# Reading a minibinder's interface with tRNA CCA-pyrophosphorylase

The target is a bacterial tRNA CCA-pyrophosphorylase, or possibly one domain of it.

Target sequence: MAKKDKLQPLQVFQYLPGTNCKKCGFLTCFAFAFALIGREKRPEDCPDLLTEQYISALDFLNGHFGGDFSVEKTGLLIDEEKCCGCGDCVAVCDKCQGTVMFGSGIVIPRNVPPVLKIVDGRVRVVEWESCKRCMDPPEYCRVCEERCPFGALELVR

Starting binder: RDKEDIQDKIEDKMLEAIKKAKKMKAKAKKSKGKGDDGDDVEKAIEKFYSEMEKIYKKILKYLNS

Backbone model:
């Protein structure tokens, strides 16, 4: 019972108009709900949410997805308050092992940067496009999210 | 048991399907404009999303029961 609830696509969808009007650029409100979770869109991108009928829904969704930056650059959210810089996520990521970084900064080579690296005591996404989730076809790996002992990582794309 | 893992896998499959649908929609808009072929692709994608939504709802109800 103590699982921390993510806001799931169906929960997001319940706050949307459900009209499938396509004004947001998506063919259905269901697809828009996934775009909100992935931080690819903001709640204000649905014009119907800007009406008085939906002001409470807009406020709720903005509490979860709003902010100064409306679109995340990557599909991996990192909570810096929870991250301690332990490196477990880097160690388990297959796409971080194709580039070996010694303490001296020597990189044993490929033209493929690591997806993740510890920088200034916190994990950072260095090359999101090298993640398995960005491959064509994508492979939906969650190893880094699952390994983090502090729940600091969330994959949303 | 592994309900959370199953839910994550299903959501990832839905993300994959949505990304494919976005690519199909973008390609239809760029090629030859929005003739009847473009409208047919959009209708097929809408039907696809509707079926995904139904399946997803059923699976979540099962996992949460």
């Amino acid at each position: 019972m103590a699982k921390k609830d993510k806001l799931q696509p169906l929960q997001v969808f319940q706050y949307l108009p459900g009209t499938n009007c396509k004004k947001c650029g998506f063919l259905t409100c269901f697809a828009f709900a996934f775009a909100l979770i992935g931080r690819e869109k903001r709640p204000e991108d649905c014009p119907d949410l800007l009406t008085e009928q939906y002001i409470s829904a807009l406020d709720f969704l903005n509490g979860h997805f709003g902010g100064d930056f409306s679109v995340e650059k990557t599909g991996l959210l990192i909570d810096e308050e929870k991250c301690c810089g332990c490196g477990d996520c880097v160690a388990v990521c297959d796409k971080c092992q194709g580039t070996v970084m010694f303490g001296s900064g020597i990189v044993i080579p490929r033209n493929v940067p690591p997806v993740l690296k510890i920088v200034d005591g916190r994990v950072r996404v260095v090359e999101w496009e090298s993640c398995k989730r960005c491959m064509d076809p994508p492979e939906y790996c969650r190893v880094c999210e699952e390994r983090c002992p502090f729940g600091a990582l969330e994959l949303v794309r | 048991r592994d309900k959370e893992d199953i839910q994550d896998k299903i959501e990832d499959k839905m993300l994959e399907a949505i990304k494919k649908a976005k690519k199909m929609k973008a390609k239809a808009k760029k090629s030859k404009g929005k003739g009847d072929d473009g409208d047919d692709v959009e209708k097929a994608i809408e039907k696809f999303y509707s079926e995904m939504e139904k399946i997803y709802k059923k699976i979540l109800k099962y996992l949460n029961s």

The starting design is a 65-residue minibinder with two helices, and it has no reliable position on the target. Every structure here is computed, and every verdict on binding comes from those models rather than from measurement. Each step is compared with the current lead, the best design up to that point. All replacements are in the binder.

## Step 1: Y56A

Y56A trims Tyr56, in helix 2, to alanine. With the binder unplaced, the tyrosine has no known partners. Is the variant predicted to bind more tightly than the starting design?

Result: No, predicted binding is essentially unchanged. The binder still has no settled position, so we learn little about this residue. The starting design remains the current lead.

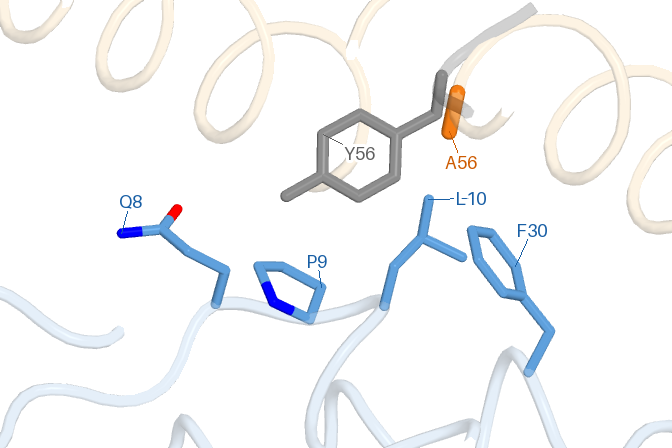
Y56A near target Gln8, Pro9, Leu10 and Phe30, with the old side chain gray, the new one orange and target residues blue. These views use one predicted model apiece and draw its polar contacts as dashes; the text follows the consensus of the predictions, so the two can differ.

## Step 2: I45N

Ile45, also in helix 2 and without dependable contacts, becomes a polar asparagine. What does I45N do to the modelled interaction?

Result: It loosens it. Neither version docks convincingly, so contacts cannot explain the drop. Ile45 stays.

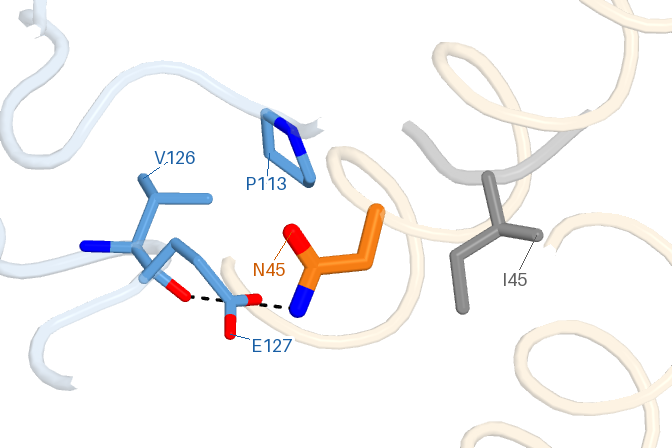
I45N near target Pro113, Val126 and Glu127, with the old binder laid onto the new pose.

## Step 3: Y49E

Y49E swaps an aromatic ring in helix 2, again with no assignable partners, for an acidic side chain. If we introduce it, does predicted binding go down?

Result: No, it goes up. The binder now takes a credible position, with Glu49 resting against target Thr28 and hydrogen-bonding to it. A carboxylate is a good acceptor, and this bond may help fix the helix in place. Y49E is carried forward.

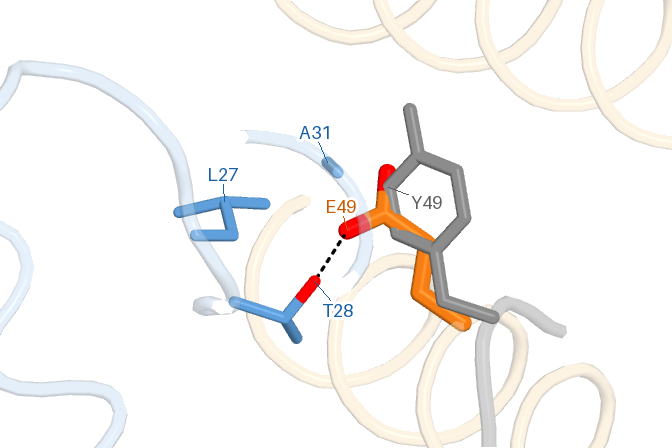
Y49E beside target Leu27, Thr28 and Ala31.

## Step 4: E11N

Glu11, in helix 1, lies against target Pro9. E11N makes it shorter and neutral. Is that a gain, a loss or a wash?

Result: A predicted gain. Asn11 keeps the Pro9 contact and adds a hydrogen bond to target Gln8. An amide can both donate and accept such bonds, which probably suits a glutamine partner. E11N joins the current lead.

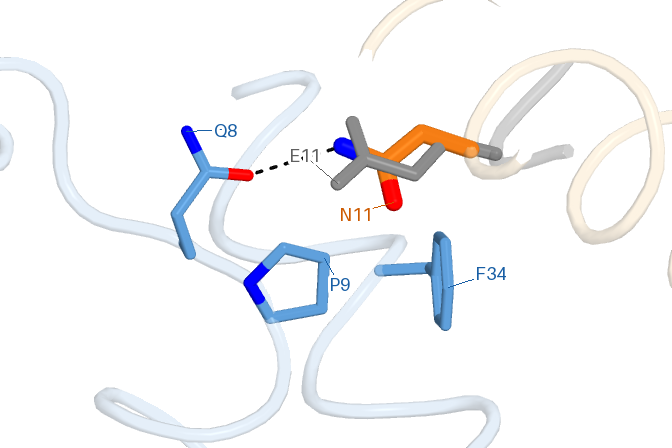
E11N beside target Gln8, Pro9 and Phe34.

## Step 5: L15T and K22Q

Two replacements arrive together in helix 1. Leu15, which leans on target Arg157, becomes threonine, and binder Lys22, which just grazes target Phe26, becomes glutamine. Is modelled binding tightened or loosened?

Result: Tightened, by the look of it. Thr15 only brushes target Phe34, while Gln22 settles against Phe26. Binder Met14 gains contact with target Phe30, Lys13 meets target Tyr140, and Glu16 hydrogen-bonds to that tyrosine. Binder Lys23 gives up a salt bridge with target Asp136, and binder Met52 leaves Phe30.

Helix 1 may simply be seated better, but neither replacement can take the credit alone. Both are carried forward.

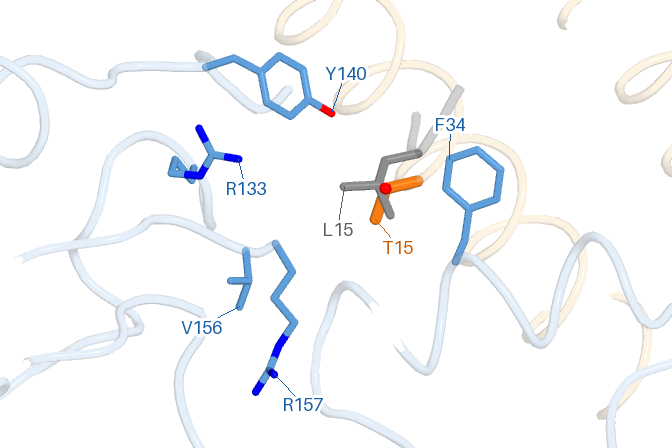
L15T with target Phe34, Arg133, Tyr140, Val156 and Arg157.

## Step 6: E49Y

E49Y restores the original tyrosine in place of Glu49, the hydrogen-bond partner of target Thr28. Suppose we claim this would impair recognition of the target. True?

Result: True, predicted recognition is impaired. Tyr49 covers target Leu27, Thr28 and Ala31, but the hydrogen bond is gone, as is a salt bridge between binder Lys19 and target Glu40. Broader contact apparently does not repay the lost polar bonds. Glu49 stays.

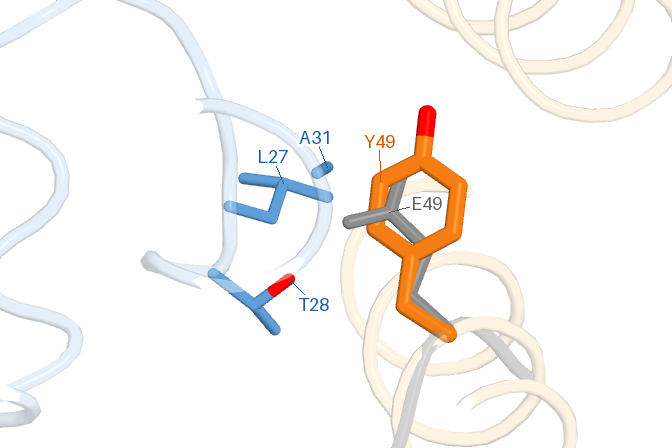
E49Y beside target Leu27, Thr28 and Ala31.

## Step 7: E49K

E49K reverses the charge of Glu49, which bonds to target Thr28. Is this variant predicted to bind more tightly than the current lead?

Result: No, predicted binding is far weaker, and the binder no longer docks reliably. Lysine's charged amine cannot accept a hydrogen bond, so it probably cannot take over the carboxylate's role. The replacement is dropped.

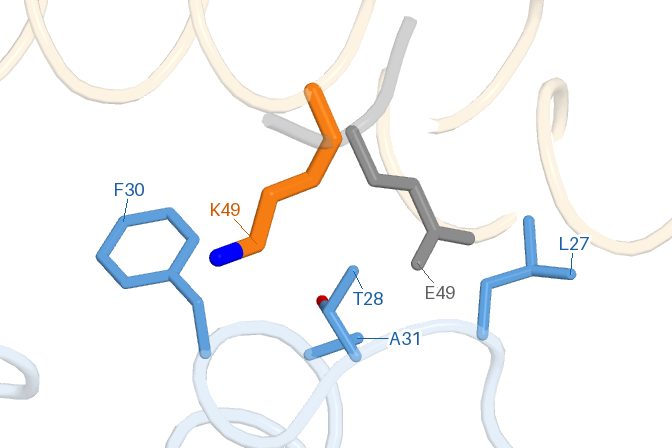
E49K near target Leu27, Thr28, Phe30 and Ala31.

## Step 8: Y56F

In the current lead, Tyr56 nestles among target Pro9, Leu10, Phe30 and Phe34. Y56F removes only its hydroxyl. What does that do to the modelled interaction?

Result: It loosens it. Phe56 touches the same residues, and binder Ile18 gains contact with Phe30. However, binder Gln7 loses its hydrogen bond to target Gln8, and the salt bridge from binder Lys19 to target Glu40 disappears. The hydroxyl has no identified bonding partner, so its benefit may be indirect. Tyr56 stays.

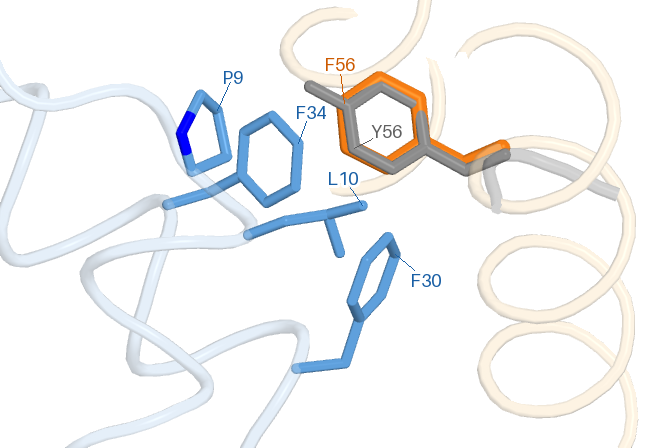
Y56F among target Pro9, Leu10, Phe30 and Phe34.

## Step 9: E49H

E49H puts an imidazole ring where Glu49 touches and hydrogen-bonds to target Thr28. Does predicted binding go down?

Result: Yes, it drops sharply. His49 still touches Thr28 but forms no hydrogen bond. Tyrosine, lysine and histidine all fall short here, which suggests that glutamate's reach and negative charge matter more than simply filling the space. Glu49 is kept.

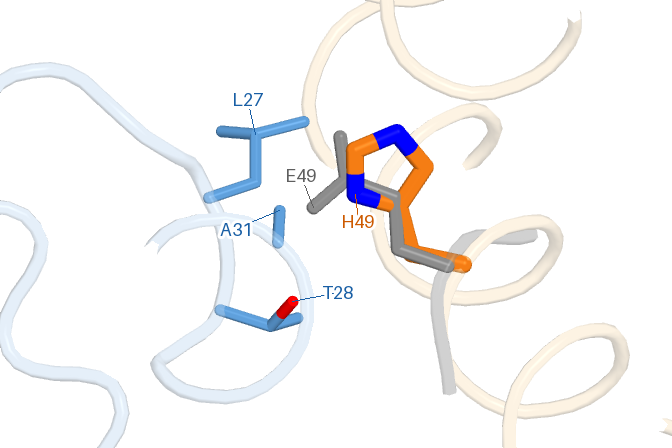
E49H beside target Leu27, Thr28 and Ala31.

## Step 10: K25L

Lys25, in helix 1, hydrogen-bonds to the backbone of target Gly25 and lies along target Leu27. K25L makes it purely hydrophobic. Gain, loss or wash?

Result: A wash, in the prediction. Leu25 keeps the Leu27 contact and gives up the hydrogen bond. Either that bond is worth little, or leucine's nonpolar surface makes up for it. The current lead keeps Lys25.

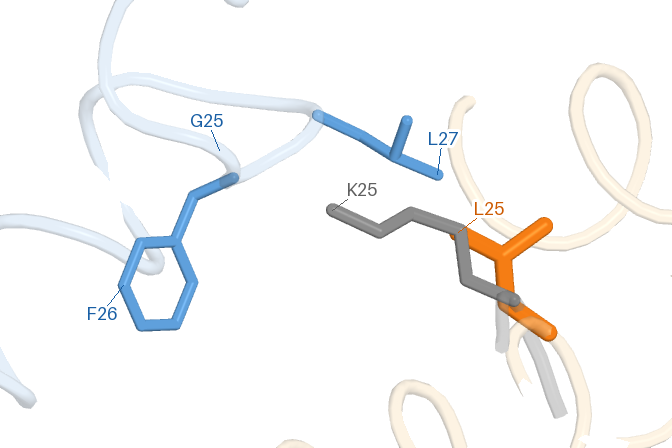
K25L beside target Gly25, Phe26 and Leu27.

## Step 11: I18W

Ile18, in helix 1, fits against target Ala31 and Phe34. I18W puts a much larger side chain there. Is modelled binding tightened or loosened?

Result: Loosened, and by a wide margin. Trp18 reaches the same residues, but target Tyr140 loses its contact with binder Lys13 and its hydrogen bond with binder Glu16. The bulky ring plausibly pushes helix 1 out of its seat. Ile18 stays.

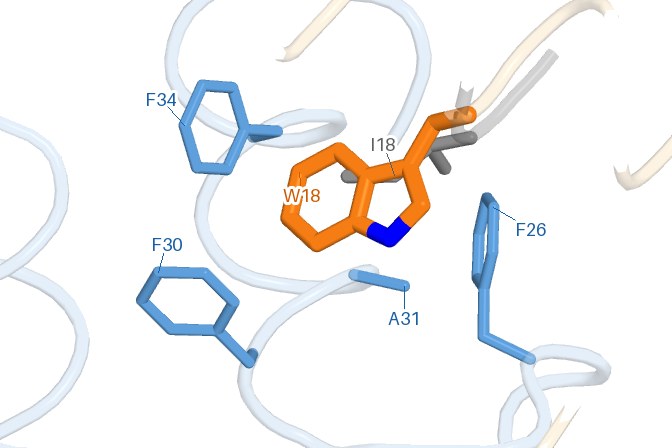
I18W beside target Phe26, Phe30, Ala31 and Phe34.

## Step 12: N11G

N11G removes the side chain of Asn11, which bonds to target Gln8 and touches Pro9. Would it be true to say this impairs recognition?

Result: True, predicted recognition suffers. Gly11 makes only a glancing contact with target Phe34, and binder Gln7 no longer rests against Gln8. The missing amide is a likely cause, and glycine also tends to destabilize helices. Asn11 stays.

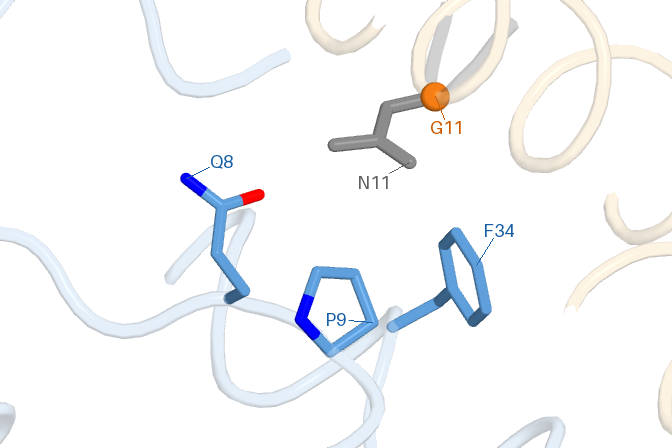
N11G beside target Gln8, Pro9 and Phe34.

## Step 13: M14D

Met14, in helix 1, presses against target Phe30 and Phe34. M14D substitutes a short, charged side chain. Is the variant predicted to bind more tightly?

Result: No, predicted binding is far weaker, and the binder loses its defined position. Burying a carboxylate against aromatic rings strips away its water without offering a polar partner, which probably explains the loss. Met14 stays.

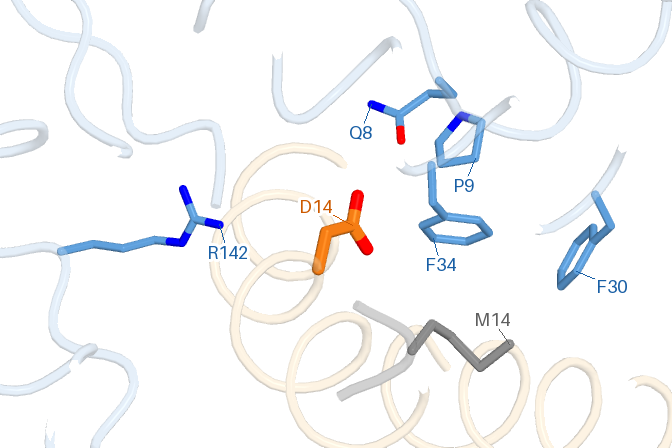
M14D near target Gln8, Pro9, Phe30, Phe34 and Arg142, with the variant laid onto the earlier design's pose.

## Step 14: I18Y and Y56A

I18Y enlarges the residue facing target Ala31 and Phe34, while Y56A removes the ring lodged among target Pro9, Leu10, Phe30 and Phe34. What does the pair do to the modelled interaction?

Result: It loosens it greatly, and the binder shifts. Tyr18 still meets Ala31 and Phe34, while Ala56 touches target Phe13 and Phe30. Binder Asn11 now contacts target Gln8 and Leu10, bonding to the latter's backbone. Binder Gln7 loses its hold on Gln8, and binder Asp5 moves away from target Glu146.

Crowding at position 18 and a gap at 56 could both contribute. Step 1 cannot separate them, since it tests Y56A in a binder that is not docked. Neither replacement is kept.

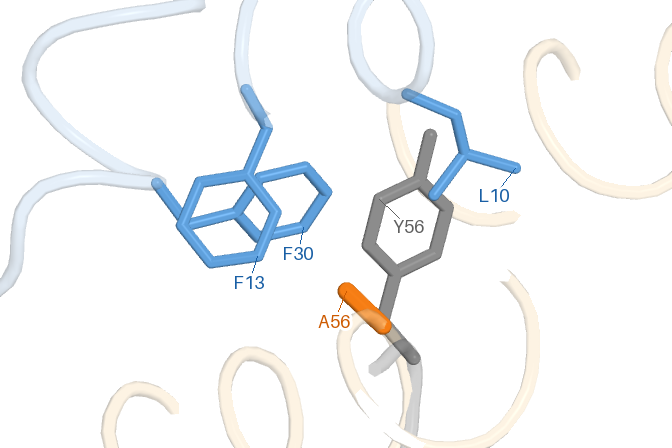
Y56A near target Leu10, Phe13 and Phe30, with the old binder laid onto the new pose.

## Step 15: D12W

Asp12, in helix 1, forms salt bridges with target Arg133 and Arg142 and touches Tyr140. If we introduce D12W, does predicted binding go down?

Result: No, it holds steady. Trp12 trades the salt bridges for contact with target Arg133, Pro138, Glu139 and Tyr140. Binder Asp5 now pairs with Arg142, binder Lys9 touches Tyr140, and binder Asp8 hydrogen-bonds to that tyrosine. Asp8 also leaves both its salt bridge with target Lys6 and its unfavorable neighbor, target Glu145, while binder Gln7 stops resting on target Gln8. The gains and losses seem to cancel, and Asp12 stays.

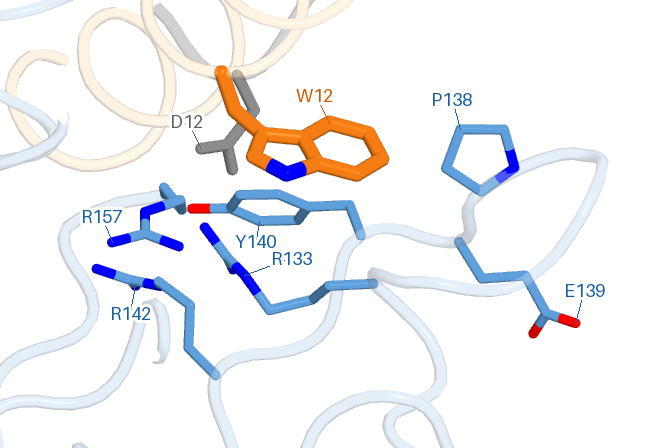
D12W beside target Arg133, Pro138, Glu139, Tyr140, Arg142 and Arg157.

## Step 16: K9D

Lys9, in helix 1, makes no lasting contact with the target. K9D reverses its charge. Gain, loss or wash?

Result: A predicted gain. Asp9 has no steady partner either, and binder Lys13 loses its contact with target Tyr140, so contacts do not explain the improvement. One possibility is longer-range attraction, since this part of the helix lies near target Arg133 and Arg142. K9D is carried forward.

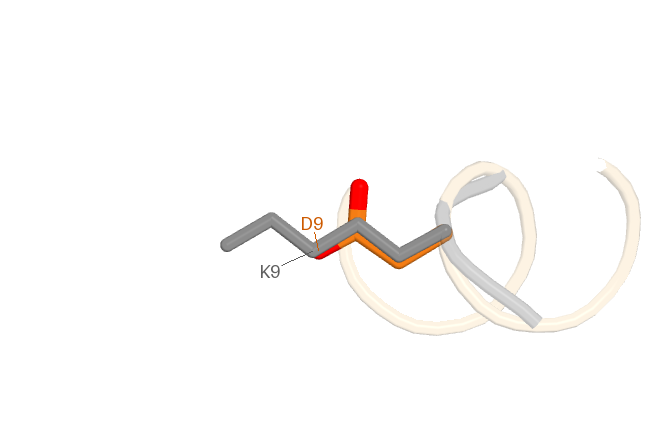
K9D, with no target residue close enough to be drawn.

## The resulting design

The best design combines Y49E, E11N, L15T, K22Q and K9D. It has a confidently modelled interface and is predicted to bind far better than the start.

Final binder: RDKEDIQDDINDKMTEAIKKAQKMKAKAKKSKGKGDDGDDVEKAIEKFESEMEKIYKKILKYLNS

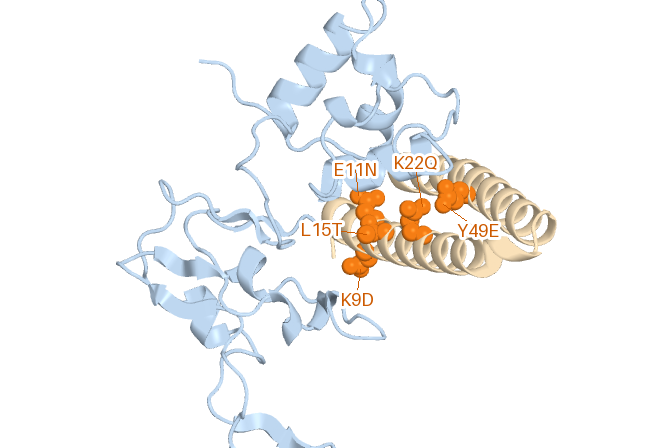
The whole final complex, with the target pale blue, the binder pale orange and side chains that differ from the start as orange spheres.

## What this target wants from a binder

The predictions favor a closely fitted nonpolar center on target Pro9, Leu10, Phe30, Ala31 and Phe34. Binder Met14, Ile18 and Tyr56 supply it, with Lys57 and Leu60 also covering Leu10. The models argue against aspartate at 14, a large aromatic ring at 18, and removing the hydroxyl at 56.

Around that center, they favor well-matched polar groups. Glutamate at binder position 49, bonding to target Thr28, outperforms tyrosine and, by a wide margin, lysine and histidine. Asparagine at 11, bonding to target Gln8, outperforms glutamate and glycine. Thr15 and Gln22 are supported only as a pair.

Acidic binder residues meet the target's basic ones: Asp8 with Lys6, Asp12 with Arg133 and Arg142, and Glu46 with Lys22. Aspartate is also favored over lysine at binder position 9, despite making no steady contact. More acid may not help everywhere, because binder Asp5 and Asp8 already sit close to target Glu146 and Glu145, respectively. Positions 12 and 25 look more forgiving, accepting tryptophan and leucine, respectively, with little predicted change.